Antibody Fv design against a bacterial DUF86 domain-containing protein

The target was a bacterial DUF86 domain-containing protein, possibly one domain of a longer chain. Its site was a largely acidic surface formed by helices and a connecting loop. All structures and outcomes described here were computed, and none was measured in an experiment.

Target sequence: MINKTLIKDRLVLLDNYLDALRSLASLPKNAFMSDKRNAAATESFLRRSLEAIFDIGRHILAKSGRMDMAAEYKAIAKGLEDIGVVDTALSEKLVQMAGYRNRLVHMYGIISDEELYDIITTELGDIREFIAAIKEYIN

Starting Fv: VH: DVQLQESGPSLVKPSQTLSLTCSVTGDSITNDRWSWIRKFPGNRLEYMGYVDTNGDTYYNPSLKSRISITRDTSKNQYYLDLNSVTTEDTATYYCANVDMEYWGQGTLVTVSA VL: DIVLTQSPATLSVTPGNSVSLSCRASQSVKVWVHWYQQKSHESPRLLIKAASRLQSGIPSRFSGSGSGTDFTLSINSVETEDFGMYFCQQARGHNRTFGGGTKLEIK

Predicted starting complex, target first:
Amino acid sequence: MINKTLIKDRLVLLDNYLDALRSLASLPKNAFMSDKRNAAATESFLRRSLEAIFDIGRHILAKSGRMDMAAEYKAIAKGLEDIGVVDTALSEKLVQMAGYRNRLVHMYGIISDEELYDIITTELGDIREFIAAIKEYIN
Amino acid sequence: DVQLQESGPSLVKPSQTLSLTCSVTGDSITNDRWSWIRKFPGNRLEYMGYVDTNGDTYYNPSLKSRISITRDTSKNQYYLDLNSVTTEDTATYYCANVDMEYWGQGTLVTVSA
Amino acid sequence: DIVLTQSPATLSVTPGNSVSLSCRASQSVKVWVHWYQQKSHESPRLLIKAASRLQSGIPSRFSGSGSGTDFTLSINSVETEDFGMYFCQQARGHNRTFGGGTKLEIK
Repeated sequence: MINKTLIKDRLVLLDNYLDALRSLASLPKNAFMSDKRNAAATESFLRRSLEAIFDIGRHILAKSGRMDMAAEYKAIAKGLEDIGVVDTALSEKLVQMAGYRNRLVHMYGIISDEELYDIITTELGDIREFIAAIKEYIN
Repeated sequence: DVQLQESGPSLVKPSQTLSLTCSVTGDSITNDRWSWIRKFPGNRLEYMGYVDTNGDTYYNPSLKSRISITRDTSKNQYYLDLNSVTTEDTATYYCANVDMEYWGQGTLVTVSA
Repeated sequence: DIVLTQSPATLSVTPGNSVSLSCRASQSVKVWVHWYQQKSHESPRLLIKAASRLQSGIPSRFSGSGSGTDFTLSINSVETEDFGMYFCQQARGHNRTFGGGTKLEIK
């Protein structure tokens, strides 16, 4: 049985992280780049967002009898598509998110402040699409 | 709740550009993916394409050379431009979100000289 | 291009009887088929998402099943308000193609 309360609590966290990322994305590029704290906060909120996304996905797969798909983030994305939670377009975006999470965790200093700014100004819609898909699925 | 309304000309001459507007109320267009669909005489539906929450566009390959879907988030509107129309483009045009929960009422566009 | 073939093209039924509508995809779309109803002079209405997920506000006499290439919309005890066009749509990829439709009409 899917724990809807657990998922809803995680969606609240994800909404909060998304709001923080949008606030950072609202800064002009010059202002974002001039304060190293902006990039550090961006990295932290992105990482937490991606972890929450895949925690939700893993929970759904586990309770749907698909623990075989729950071991790696890329497998979680495909498993959610297979059982009708996310369509193929969103599944492909989740695979890209899995790659970014690995870079954020394992590759400090390789992701530039400029790339972080590009992500939050052009790709945050992907997080919103995931939130919408989960809300629709558990409703 | 979310409501969609198509607007634009009902008659377009061949070789011209068909331009339609979808006005969205009840939610920000940045919160969903938005599509254009058309229904030909004889009840055949054709998916034309969509714009995603990031503003990236995806088009039906048969229309890719002629179609443009854009949005204006400040007006909460998104648009269809279909270039070089022929009489075969005569149809009722619908706007809808990608998951098809919300549809506009549809607008009939006739292409004739 | 994924082609969806709906059958039959027209289905005549007496109210109270049950019907099944078929949608077949030219290649696997997993569970990603949606079903729509369109009555005369109205916009389409989403009935079923992802093969079997009944949408809020849709009567429980509607149900969907299938995966891969073969999908079915079932209507138990058809009511007079159910007559109209029914379309399936595949939603696996970006080009979300529609079937040709089935007209459900009174016998």

Heavy and light chain residues carry the prefixes H: and L:, and target residues have none. Numbering is sequential along each chain, not by an antibody scheme. Each mutant was compared with the template, the best design up to that point.

In the starting model, the light chain covered the stretch from Glu81 to Ala89 and reached Glu136, while the heavy chain lay against Glu123 to Glu129. Both chains met Asp87, through H:Arg33 and L:Arg96.

The first mutant combined H:D99S, L:A91S and L:R92H, and its predicted binding was, in a word, better. H:Asp99 had sat near the like charge of Asp87, so a neutral serine plausibly relieved repulsion, although no substitution was tested alone. Neither new serine made a steady target contact. L:His92 only grazed Thr88, whose hydrogen bond passed from the backbone of L:Arg92 to that of L:Gly93. This mutant became the template.

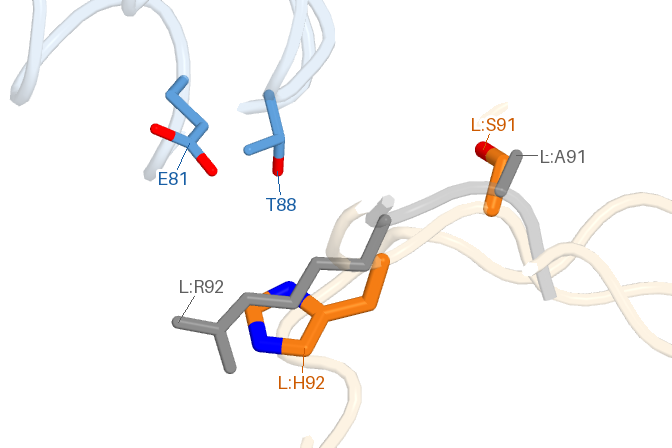
L:R92H and L:A91S with Glu81 and Thr88, showing old side chains in gray, new ones in orange and target residues in blue. Here and below, any dashes link polar atoms that lie close in one sampled model; a bond that most other predictions lack is treated as absent in the text.

As a variant of the template, L:W32N with L:R53Y was predicted to be a far weaker binder. L:Trp32 had hydrogen-bonded to the Glu81 backbone and rested against Glu81, Gly84, Val86 and Asp87. L:Arg53 had bonded to the Gly84 backbone, paired with Glu136 and touched Tyr137. The mutant could not be placed reliably, so its contacts were unknown. Losing the broad indole, the positive charge or both may have been responsible.

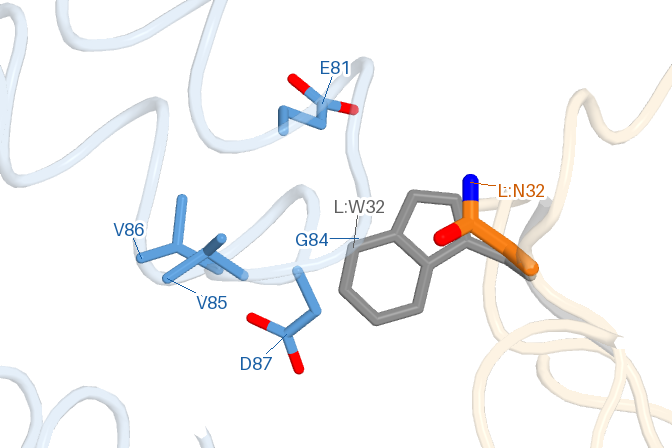
L:W32N laid onto the template's pose, with Glu81 and Gly84 to Asp87.

H:Y50W with L:W32E was expected to weaken binding greatly, and again no dependable pose emerged. H:Tyr50 had only brushed Ala89. Glutamate at L:32 would trade an aromatic surface for a negative charge near Glu81 and Asp87, a likely problem, though the bulkier H:Trp50 could have contributed.

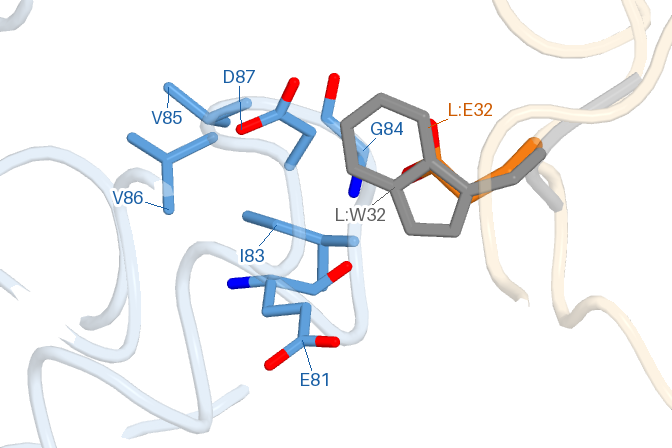
L:W32E laid onto the template's pose, with Glu81 and Ile83 to Asp87.

With L:V31H and L:R53Q in place, modelled binding was far weaker than the template's. L:Val31 had made a hydrophobic contact with Ile83, which histidine might suit less well, and glutamine lacked arginine's charge for Glu136. The pose was too uncertain to check either idea.

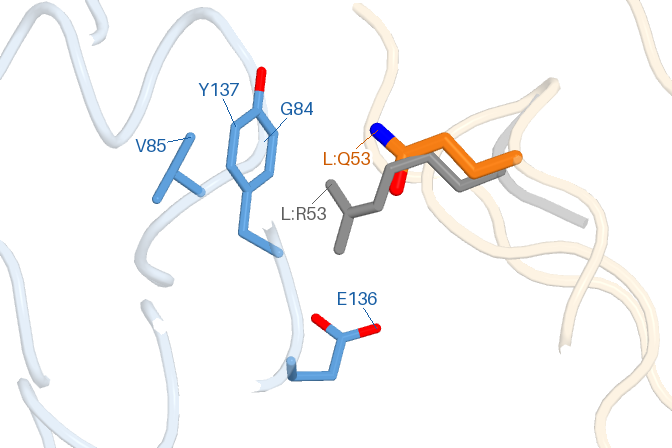
L:R53Q laid onto the template's pose, with Gly84, Val85, Glu136 and Tyr137.

The prediction for H:E101N was neutral. Neither the glutamate nor the asparagine held a steady contact with the target, and removing this negative charge brought no evident benefit. The template was unchanged.

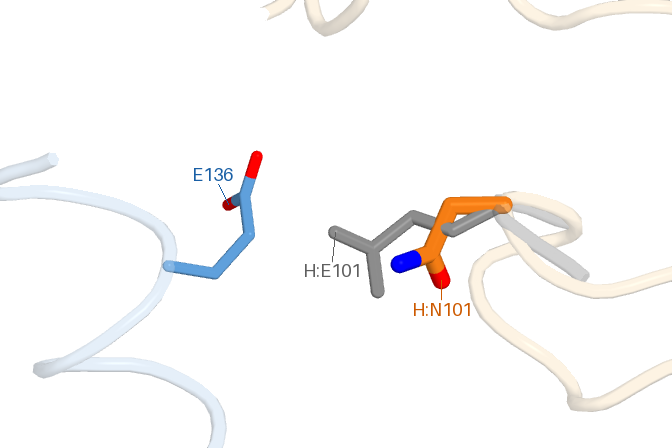
H:E101N with Glu136.

H:V98G with H:E101R made a stronger predicted binder. H:Arg101 formed a salt bridge with Glu136, which its predecessor had not engaged. H:Ser99 gained a hydrogen bond to the same residue, and H:Arg33 paired with Glu129, while H:Thr53 lost its hydrogen bonds to Glu129. Position H:98 had no steady contact before or after, but glycine may have let CDR-H3 adjust. Given the neutral asparagine result, adding a positive charge seemed more useful than merely removing a negative one, though the glycine's share was unknown. This mutant became the template.

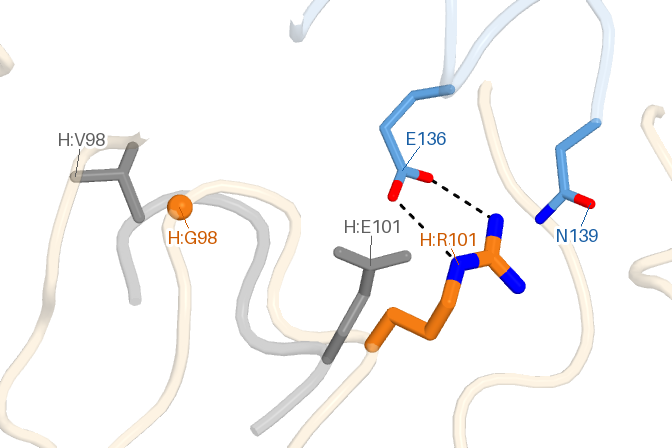
H:E101R and H:V98G with Glu136 and Asn139.

H:D52M, L:R53W and L:S56R together were predicted to weaken binding sharply. H:Met52 replaced an acid close to Glu129 and lay against Ala89 and Glu129, while L:Arg56, like the serine, hardly reached Asn139. L:Trp53 contacted Gly84, Val85 and Tyr137 but lacked the arginine's hydrogen bond to the Gly84 backbone. H:Asn54 also lost its bond to the Gly125 backbone. The added nonpolar contact apparently did not make up for these polar losses.

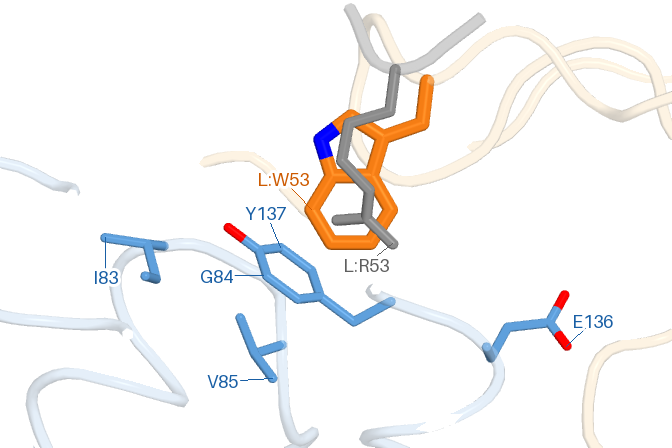
L:R53W with Ile83, Gly84, Val85, Glu136 and Tyr137.

With H:T53A in place, computed binding was stronger. Alanine gave up the threonine's hydrogen bond to the Gly125 backbone, but stayed against Gly125 and Glu129 and bonded to Glu129 through its own backbone. Nearby, the hydrogen bond to Arg128 shifted from the H:Thr30 backbone to H:Asn31. The smaller side chain probably let CDR-H2 sit more comfortably on the helix. This mutant became the template.

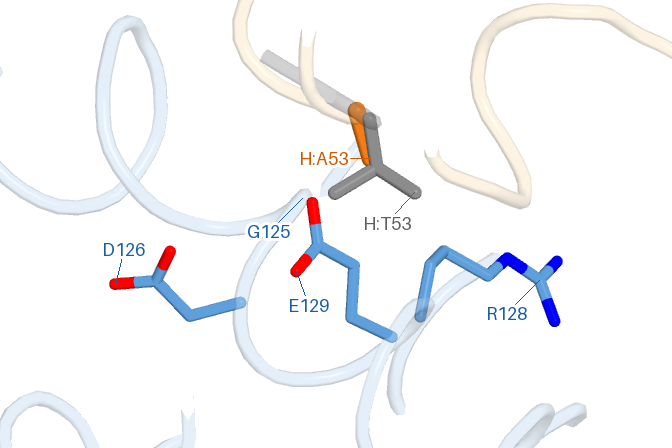
H:T53A with Gly125, Asp126, Arg128 and Glu129.

L:A50Y with L:R96T was, by prediction, much worse. L:Thr96 could not maintain the arginine's salt bridge to Asp87. L:Tyr50 pressed against Gly84, which alanine had only skimmed, and hydrogen-bonded to its backbone, while L:Arg53 lost its own bond there. The mutant thus seemed to swap one backbone bond for another while sacrificing a charge pair. The H:Asn31 bond to Arg128 also disappeared.

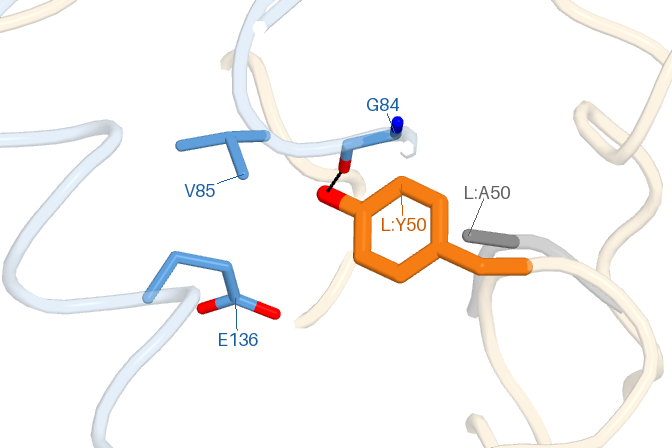
L:A50Y with Gly84, Val85 and Glu136.

H:T30H was modelled as about equal to the template in binding. Histidine leaned on Arg128 more than threonine had, but H:Asn31 lost its hydrogen bond to that residue. The effects may have cancelled, and the substitution was not kept.

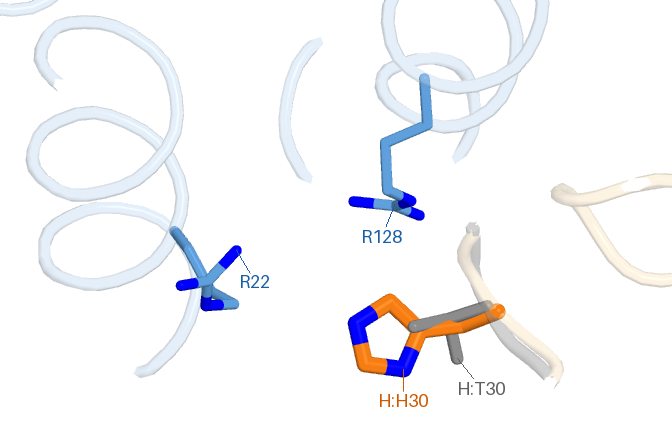
H:T30H with Arg22 and Arg128.

L:S56Q was expected to leave binding essentially unchanged. Both side chains made only glancing contact with Asn139 at the edge of the site, so the template stayed as it was.

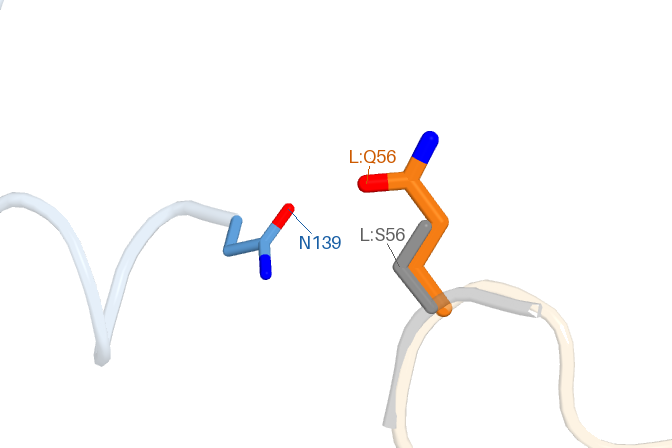
L:S56Q with Asn139.

With H:N31Y and H:D32F in place, predicted binding was weaker. H:Tyr31 lay against Arg128 and Ala132 without the asparagine's hydrogen bond. H:Phe32 contacted Glu129 and Ala132, where aspartate had scarcely touched Ala132. Meanwhile H:Arg101 lost its salt bridge to Glu136, which paired with L:Lys49 instead. The bulky rings may have displaced CDR-H3 from its partner.

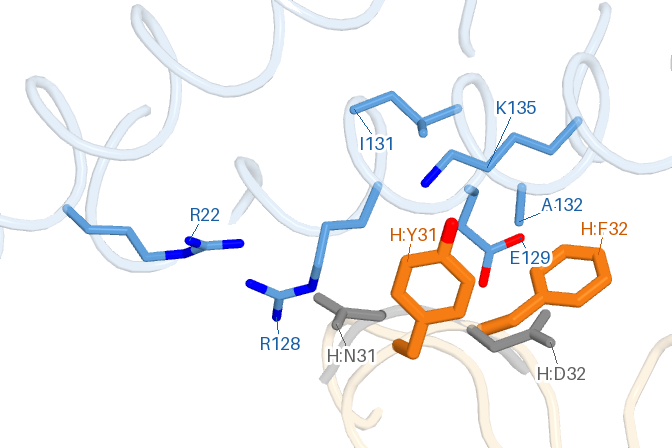
H:N31Y and H:D32F with Arg128, Glu129, Ala132 and neighboring target residues.

For L:A50Q, L:G93H and L:H94W together, the predicted outcome was worse. L:His94 had rested on Thr88 and Ala89 and hydrogen-bonded to Glu92, and the L:Gly93 backbone had bonded to Thr88. Neither replacement held a steady contact, suggesting that CDR-L3 could not seat this larger pair. L:Gln50, like the earlier tyrosine, bonded to the Gly84 backbone while L:Arg53 let go of it.

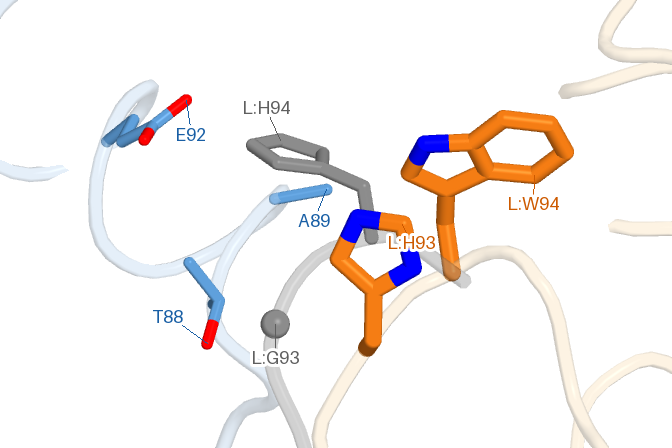
L:H94W and L:G93H with Thr88, Ala89 and Glu92.

L:H94Y was predicted to bind about as well as the template. Tyrosine preserved the contacts with Thr88 and Ala89 and the hydrogen bond to Glu92, and also lay against Glu92. Either polar ring appeared able to fill this role, and histidine was retained.

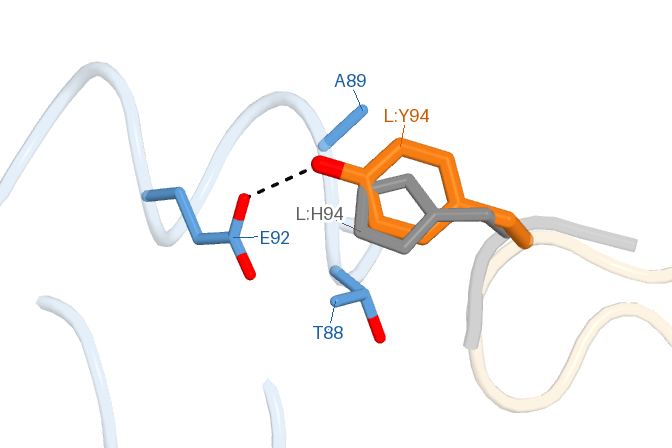
L:H94Y with Thr88, Ala89 and Glu92.

H:N54I with L:W32Q was expected to weaken binding. Isoleucine stayed against Glu123 and Gly125 and touched Asp126, but could not reproduce the asparagine's hydrogen bonds to Asp126 and the Gly125 backbone. L:Gln32 bonded to the backbones of Glu81 and Val86, yet lost the tryptophan's broad packing. Either loss could have explained the decline.

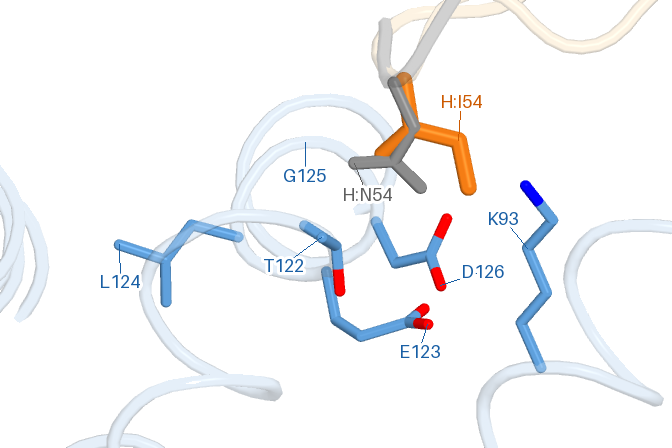
H:N54I with Lys93 and Thr122 to Asp126.

The best design overall was the H:T53A template, which also carried H:V98G, H:D99S, H:E101R, L:A91S and L:R92H. Its predicted binding was far better than that of the starting Fv, and its interface was modelled with confidence.

Final Fv: VH: DVQLQESGPSLVKPSQTLSLTCSVTGDSITNDRWSWIRKFPGNRLEYMGYVDANGDTYYNPSLKSRISITRDTSKNQYYLDLNSVTTEDTATYYCANGSMRYWGQGTLVTVSA VL: DIVLTQSPATLSVTPGNSVSLSCRASQSVKVWVHWYQQKSHESPRLLIKAASRLQSGIPSRFSGSGSGTDFTLSINSVETEDFGMYFCQQSHGHNRTFGGGTKLEIK

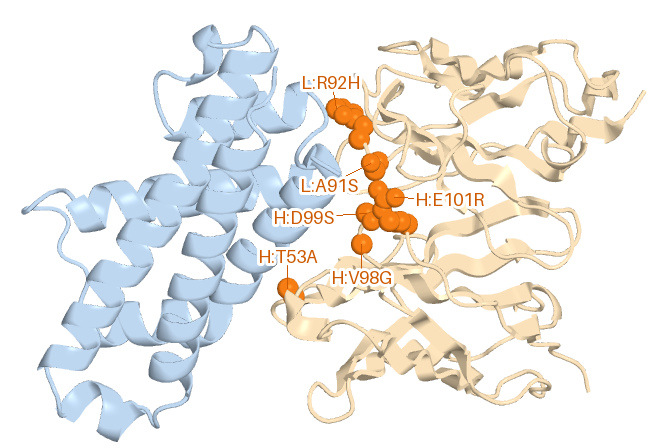
The final complex, with the target in pale blue, the binder in pale orange and side chains that differ from the start as orange spheres.

Overall, the predictions favored positive side chains facing the target's acids: H:Arg33 and L:Arg96 at Asp87, H:Arg33 also at Glu129, and H:Arg101 at Glu136, with a neutral serine at H:99. They favored L:Trp32 across the loop around Gly84 and L:Arg53 bonded to its backbone. Every mutant replacing either fared worse, though always alongside other substitutions. At the helix bearing Gly125, they favored a small residue at H:53 and hydrogen-bonding asparagines at H:54 and H:31. Near Glu92, either histidine or tyrosine served at L:94.

The changes to avoid, judging from combined mutants, were acids near Asp87, larger residues at L:50 that competed for Gly84, bulky pairs at H:31 and H:32 or L:93 and L:94, and extra nonpolar contact bought at the cost of hydrogen bonds or salt bridges.